# Reshaping a minibinder against a Fido domain-containing protein

The target is a Fido domain-containing protein.

Target sequence: MYKINYFSAEEAILLHDIEVIEKIGGLHGVKDKGRVFSVFEHLQNDDYYPDFETKLTVLVFNTVQFHMFNDGNKRSSIVFGIKFLTINHLDYLIPFFIETMENIVLWVAMGLIDFNFLKEIISSILYYEELTEKVKEKLVQIALAEENNK

Starting binder sequence: MEELFEALSKLSKKELREAYEQYQVVSFGLMAGVLEMISSDDPEEKKAGRNILELFKEVSLAFKRAATLQDEEEERRRRR

In silico complex, binder last:
């Protein structure tokens, strides 16, 4: 059965609180609870987000870009991706997801990676378990641009 | 990991599901620590984290392979 399994906005808030308390310190809880609930409600809408790769992209991108939490949005985006993969029986992809996404979420936060390119990256992870040459070439350009802007 | 796959393939559908659920709880519970290891500036700690991720991948693939075989056999029996 290809039914997509979801976790709730309440579970997401709890996962974030654990990450903030145990890892980096900072302020508990959400900055905008409505954004968290909206993201998790809209994620389930197949008319806008028809497939798993689009939904995973939305989850990661919106967690970073909408600043849903007071602190730890980048780290939480990776944790939420891990949870989504796990509950959808794609836990074998988690190691590559983690290794790939560490720098990617930073570049999303900086505006260097937009939604469409993040979707290309996530599709490479899900379907090929490696980065395509096109994706690699784009990432090299972003890495060079980030280095020059330091 | 052929030994793990062989052991898992001998489980009933219920037993495999239960083992997988336990594995998911344990591996997810360890994942925050592994993320810290991967993010470390210490190259030995990064390497250890990557080794743990590789182990998780191998175990996850063994479960997936065992579950896939059970699903294919069940579907074949129901259609034939």
């Amino acid at each position: 059965m290809y039914k997509i399994n979801y976790f709730s906005a309440e579970e997401a808030i709890l996962l974030h609180d654990i990450e903030v308390i145990e890892k980096i310190g900072g302020l508990h809880g959400v900055k905008d609870k409505g954004r968290v609930f909206s993201v998790f409600e809209h994620l389930q809408n197949d008319d806008y987000y028809p497939d798993f790769e689009t939904k995973l992209t939305v989850l990661v991108f919106n967690t970073v870009q909408f600043h849903m939490f007071n602190d730890g949005n980048k780290r939480s985006s990776i944790v939420f991706g891990i949870k989504f993969l796990t509950i959808n029986h794609l836990d074998y992809l988690i190691p590559f997801f983690i290794e790939t996404m560490e720098n990617i979420v930073l570049w999303v936060a900086m505006g260097l990676i937009d939604f469409n390119f993040l979707k290309e990256i996530i599709s490479s992870i899900l379907y090929y378990e490696e980065l395509t040459e096109k994706v690699k070439e784009k990432l090299v350009q972003i890495a060079l641009a980030e280095e020059n802007n330091k | 990991m052929e030994e793990l796959f062989e052991a898992l393939s001998k489980l009933s559908k219920k037993e495999l599901r239960e083992a997988y659920e336990q594995y998911q709880v344990v591996s997810f519970g360890l994942m925050a620590g592994v993320l810290e290891m991967i993010s470390s500036d210490d190259p030995e700690e990064k390497k250890a984290g990557r080794n743990i991720l590789e182990l998780f991948k191998e175990v996850s693939l063994a479960f997936k392979r065992a579950a896939t075989l059970q699903d294919e056999e069940e579907e074949r029996r129901r259609r034939r």

All structures and binding effects here come from computer modelling, and none has been measured.

## Binder position 64 and the middle of helix 2

We begin with K64D, and the modelled interaction gets weaker. In the parent sequence, this lysine on binder helix 3 rests against the target's Y92. Aspartate is shorter and oppositely charged, so it is plausibly a poorer partner for an aromatic ring. The model cannot place the mutant reliably, though, so its contacts are unknown.

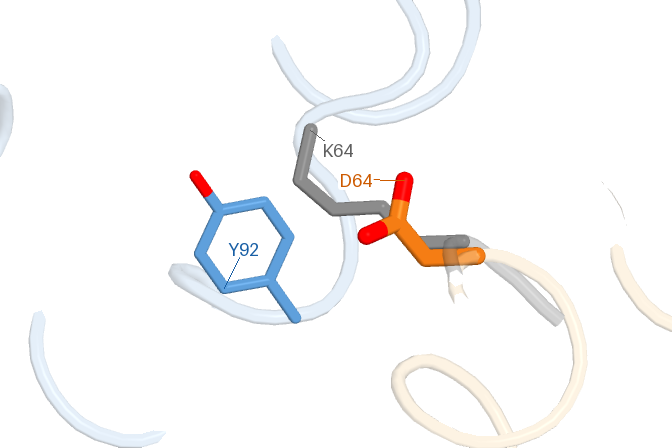
K64D beside the target's Y92, with the old side chain in gray, the new one in orange and target residues in blue. Throughout, dashed lines are the polar contacts of just the one model drawn; the text goes by what most predictions agree on, which may be fewer bonds.

Next comes A32H/E36L/L53I/K57D, which scores far below the parent sequence. On binder helix 2, A32 grazes the target's E19, K23 and R75, and E36 leans on its K23. On helix 3, L53 lies against the target's P95 and I98, and K57 forms a salt bridge with its E129. Aspartate at 57 would turn that attraction into repulsion, but with four substitutions and no dependable pose, we cannot assign the blame.

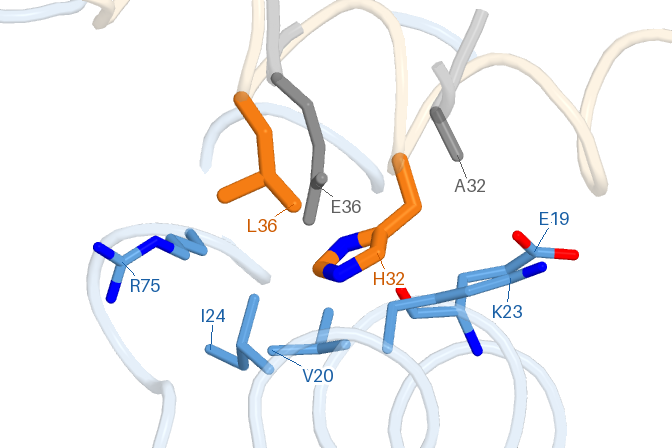
A32H and E36L with the target's E19, V20, K23, I24 and R75.

With A32T alone, the modelled interaction gets stronger. Where alanine hardly reached the target, threonine hydrogen-bonds to E19 and K23 and packs against E19 and V79, with a backbone hydrogen bond involving R75 as well. A hydroxyl and a methyl on one compact side chain seem to suit this partly charged, partly nonpolar spot. Although the binder's M31 loses the target's I82 and its E36 loses K23, this mutant becomes the parent sequence.

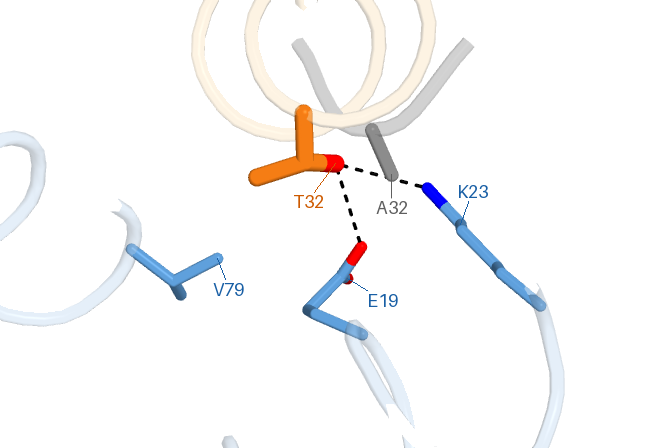
A32T with the target's E19, K23 and V79.

## Helix 3 near the target's P95 and E99

The R50Y mutant scores below the parent sequence. The arginine, on helix 3, packs against the target's E99, which tyrosine only brushes. Nearby, the binder's K46 loses its salt bridge to the target's E102. A flexible, positive side chain probably fits this acidic stretch better than a neutral ring, and we keep R50.

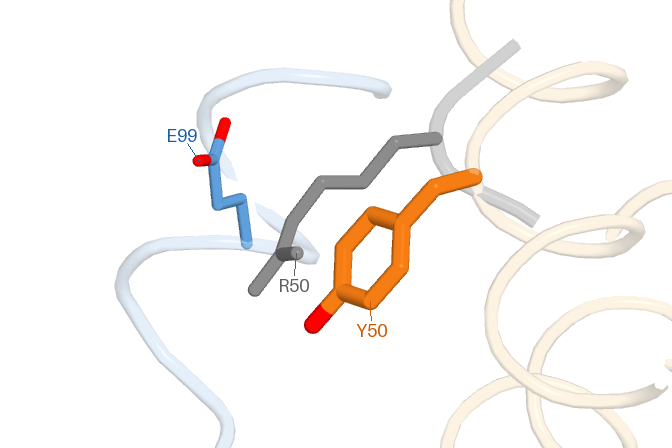
R50Y next to the target's E99.

Further along the helix, F56Y strengthens the modelled interaction. Phenylalanine has no lasting contact with the target, whereas tyrosine packs against its D91, I94 and P95. The only chemical difference is a hydroxyl, yet no hydrogen bond appears, so the gain may come from extra reach or a better-seated ring. Y56 joins T32 in the parent sequence.

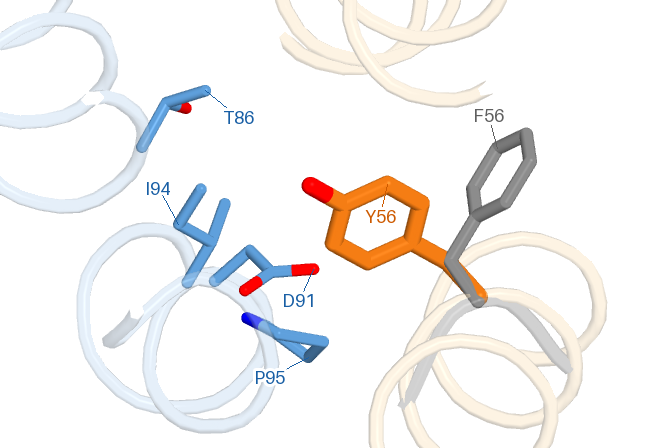
F56Y with the target's T86, D91, I94 and P95.

## Helix 2 and its neighbours across the target face

For F28D/E36Y/L53F/S60V, the modelled interaction is much weaker, and no reliable pose emerges. In the parent sequence, F28 on helix 2 covers the target's L15, E19, I82 and K83, and E36 now forms a salt bridge with its R75. The binder's L53 lies on the target's P95, I98 and E99, and S60 hydrogen-bonds to its D91. The mutant puts a charge on a largely nonpolar patch and removes the groups behind both polar links, any of which could be costly.

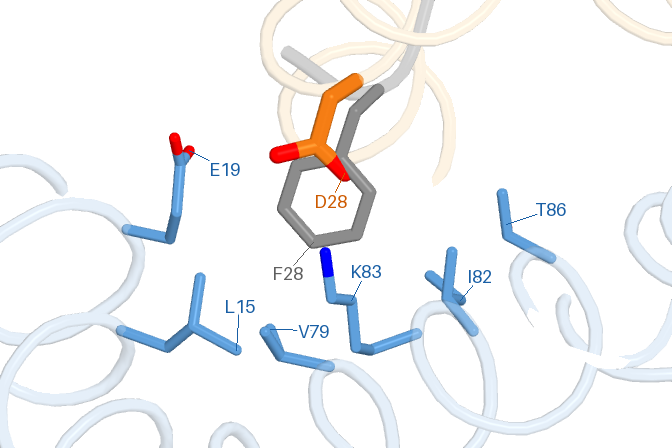
F28D, laid onto the parent sequence's pose, with the target's L15, E19, V79, I82, K83 and T86.

Now take F28M/S39Y/R50S/K64V, which scores below the parent sequence. Methionine at 28 keeps the target's L15, I82 and K83 but loses E19, and valine at 64 no longer holds its Y92. There are gains too. Tyrosine at 39 spreads over the target's R75, I78, I98 and E102 and hydrogen-bonds to the I98 backbone, while serine at 50 hydrogen-bonds to its E99. So new contacts need not add up to a better prediction, and we cannot tell how Y39 would fare alone.

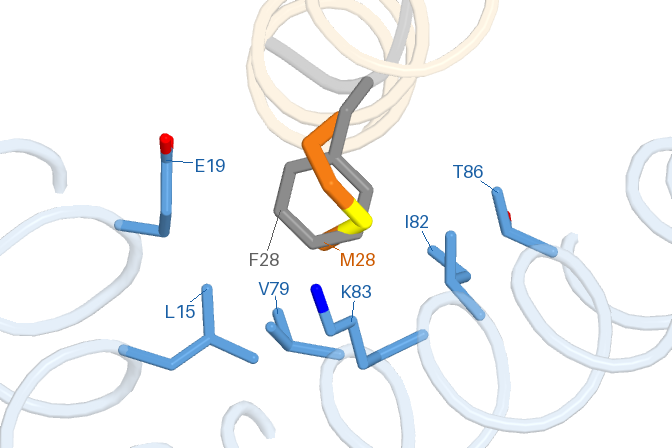
F28M with the target's L15, E19, V79, I82, K83 and T86.

Y20K/G33V/I38A/K64Y makes the modelled interaction far weaker. Y20, on helix 2, packs against the target's D91 and hydrogen-bonds to it, while lysine only skims H89 and D91. Positions 33 and 38 contribute little before or after, and tyrosine at 64 still meets the target's Y92. Elsewhere, the binder's Q24 gains a hydrogen bond to D91, but S60 loses its own, and M31 and T32 lose the target's I98 and V79, respectively. Such scattered losses suggest that the whole binder sits less snugly.

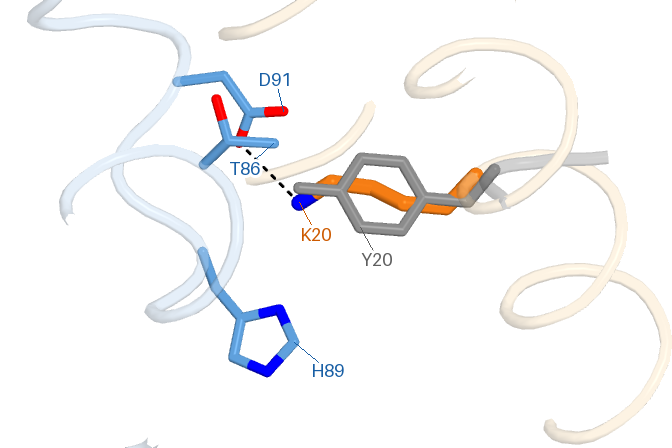
Y20K with the target's T86, H89 and D91.

T32A restores the original alanine, and the mutant scores below the parent sequence. Alanine still touches the target's E19, but the hydrogen bonds and the packing on V79 disappear. The binder's M31 regains the target's I82, apparently too little to compensate. Threonine is thus favored here both with and without Y56.

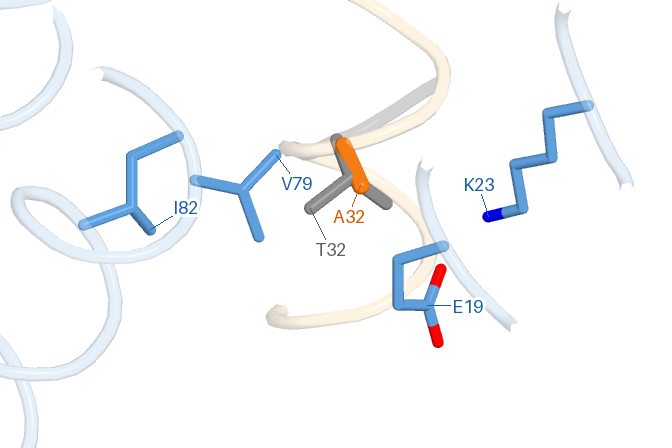
T32A with the target's E19, K23, V79 and I82.

With G29D/L35E/R50K/Y56H, the modelled interaction weakens sharply, and the binder's placement becomes uncertain. In the parent sequence, the G29 backbone hydrogen-bonds to the target's K23, and L35 nestles against its R75, I78 and I98. Pressing glutamate onto those isoleucines would probably be costly, and histidine at 56 may not cover the target's I94 and P95 as tyrosine does. R50K keeps the charge and looks milder, although these effects cannot be separated.

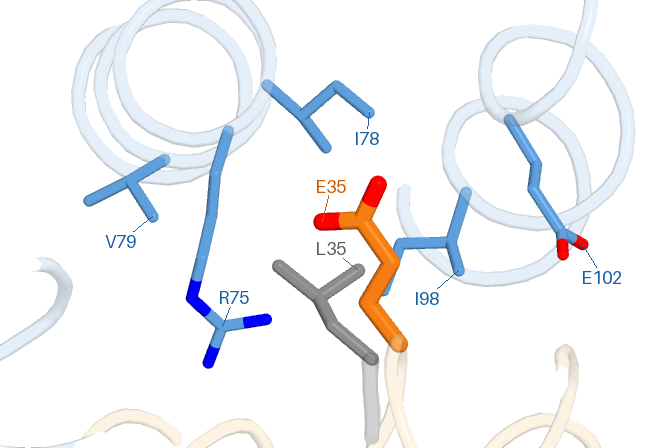
L35E, laid onto the parent sequence's pose, with the target's R75, I78, V79, I98 and E102.

## Around the target's H89, D91 and Y92

The mutant Y20H/Q24G/K57Y/L69Y scores above the parent sequence. Histidine at 20 keeps the hydrogen bond and packing with the target's D91 and adds packing on its H89. Tyrosine at 57 trades the salt bridge to the target's E129 for a hydrogen bond, and lays its ring against Y92, which the binder's L61 lets go. Glycine at 24 gives up glutamine's hydrogen bond to the target's T86 backbone, and position 69 stays out of contact. H20 and Y57 are plausible contributors, but neither is isolated, and all four substitutions enter the parent sequence.

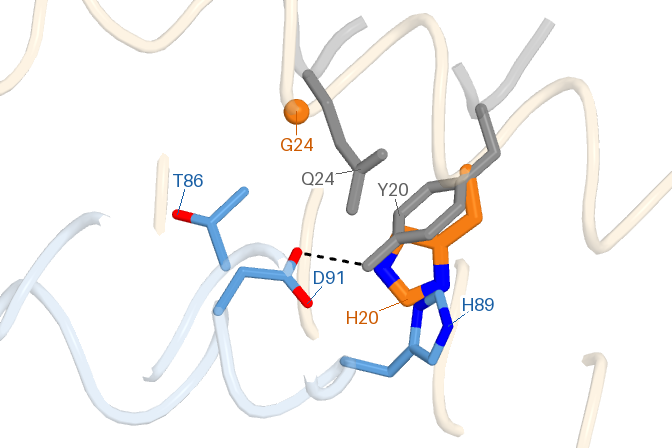
Y20H and Q24G with the target's T86, H89 and D91.

H20K/E21T/F28Y/S39Q gives a much weaker modelled interaction. Lysine at 20 forms a salt bridge with the target's D91 but gives up histidine's packing, and threonine at 21 loses a faint touch on its H89. Tyrosine at 28 misses the target's E19, while glutamine at 39 moves a hydrogen bond from the target's E102 to R75. The binder's Y57 gains the target's P95, but G29 loses K23 and L35 loses I98. Helix 2 may be seated less well, despite the new charge pair.

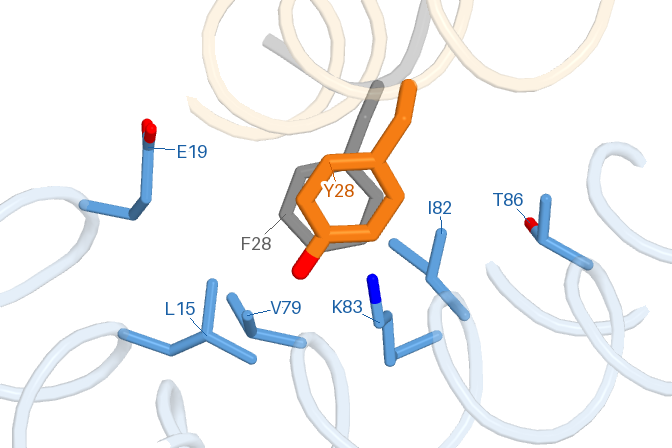
F28Y with the target's L15, E19, V79, I82, K83 and T86.

On its own, Y56K scores far below the parent sequence. The ring that covers the target's D91, I94 and P95 is gone, and the model no longer settles on a trustworthy pose. You might expect lysine to pair with the aspartate, but the site appears to need tyrosine's broad packing surface more than a complementary charge.

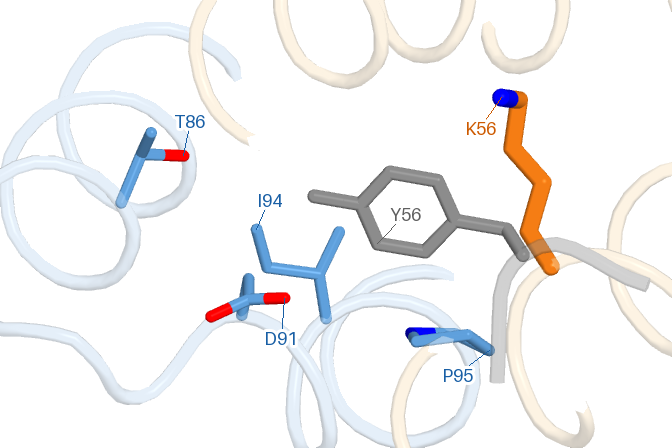
Y56K with the target's T86, D91, I94 and P95.

One helical turn away, S60A weakens the modelled interaction. Alanine still packs against the target's D91 and Y92, and only the hydrogen bond to D91 goes. That makes this a clean comparison, suggesting that the serine's hydroxyl itself is useful.

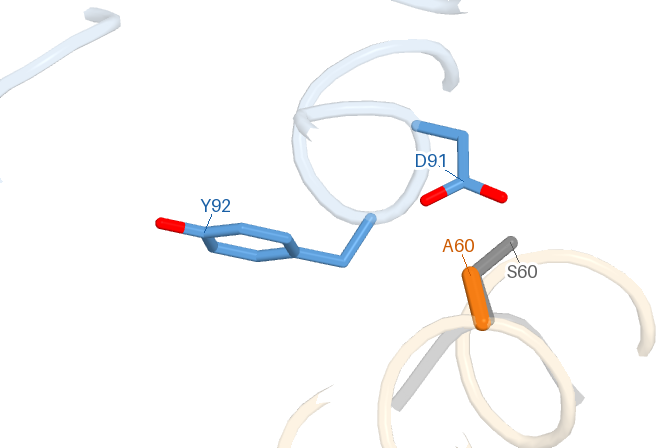
S60A with the target's D91 and Y92.

## Helix 2 from position 28 to position 38

When we make F28K, the modelled interaction gets far weaker, and the complex cannot be predicted with confidence. Phenylalanine spans the target's L15 and I82, along with E19 and K83. Lysine could in principle reach that glutamate, but it would also bring a charge onto nonpolar side chains and close to another lysine. A hydrophobic ring seems the better match.

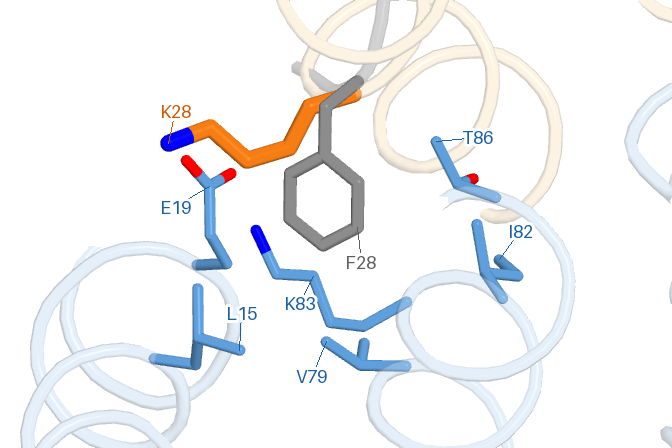
F28K, laid onto the parent sequence's pose, with the target's L15, E19, V79, I82, K83 and T86.

F28Y/L35G/E36L/Y57F lands far below the parent sequence. Here tyrosine at 28 keeps phenylalanine's contacts and adds a hydrogen bond to the target's V79 backbone, and leucine at 36 packs on its K23 and I24. Glycine at 35, however, abandons leucine's packing on the target's R75, I78, I82 and I98, and may also loosen the helix. Phenylalanine at 57 keeps the target's Y92 but cannot hydrogen-bond to E129, and the binder's L53 loses I98. The gap at 35 is a likely cause, though it is not tested alone.

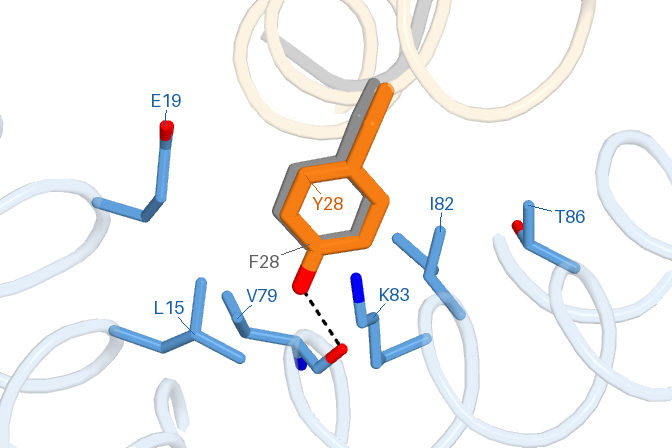
F28Y with the target's L15, E19, V79, I82, K83 and T86.

With I38P, the modelled interaction is essentially unchanged. Isoleucine only grazes the target's I98 and E102, and proline only grazes its E99. The binder's Y57 picks up the target's P95, while G29 loses its hydrogen bond to K23. Proline usually disrupts helices, so it may be tolerated because it lies near the end of helix 2. The parent sequence keeps its isoleucine.

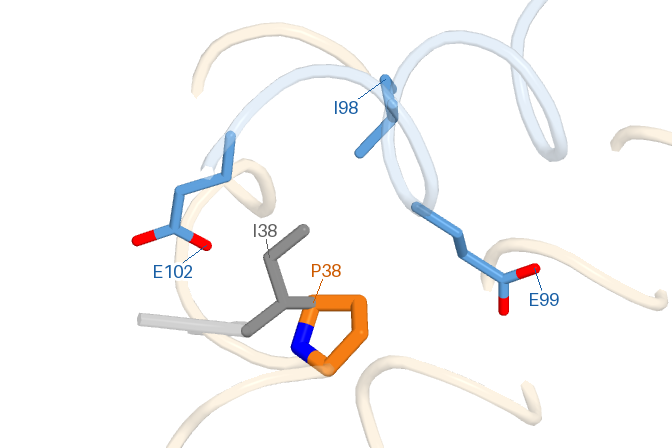
I38P with the target's I98, E99 and E102.

## What this target wants from a binder

The best design carries Y20H/Q24G/A32T/F56Y/K57Y/L69Y. Its interface is predicted with confidence, and its modelled interaction is far stronger than that of the starting binder.

Final binder sequence: MEELFEALSKLSKKELREAHEQYGVVSFGLMTGVLEMISSDDPEEKKAGRNILELYYEVSLAFKRAATYQDEEEERRRRR

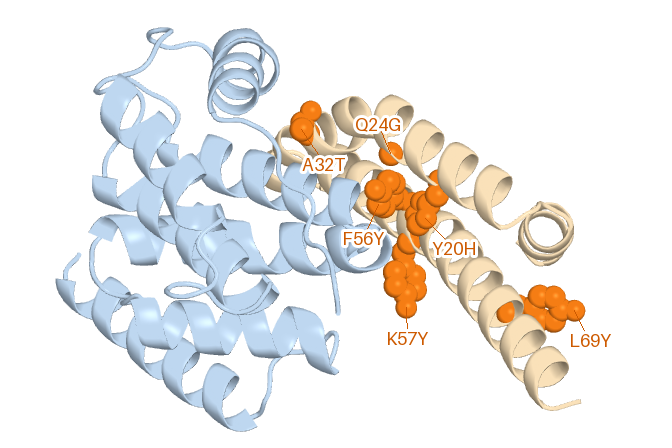
The final complex, with the target in pale blue, the binder in pale orange and the side chains that differ from the start as orange spheres.

The predictions favor a nonpolar centre with well-placed hydrogen bonds around it. On binder helix 2, F28 covers the target's L15 and I82, while M31 and L35 together cover its I78, I94 and I98. On helix 3, L53 and Y56 meet the target's P95 and its neighbours. Single substitutions support phenylalanine over lysine at 28, and tyrosine over both phenylalanine and lysine at 56.

Small hydroxyl side chains are favored at 32, where threonine links the target's E19 and K23, and at 60, where serine reaches its D91. The binder's H20, against the target's H89 and D91, and Y57, against its Y92 and E129, combine rings with hydrogen bonding, although their support comes only from a group of substitutions.

The predictions argue against lysine at binder positions 28 and 56, alanine at 32 and 60, tyrosine at 50 and aspartate at 64. Less directly, they discourage charging or removing the side chain at 35. They favor keeping the hydrophobic packing intact and adding polar groups where the target offers a partner within reach.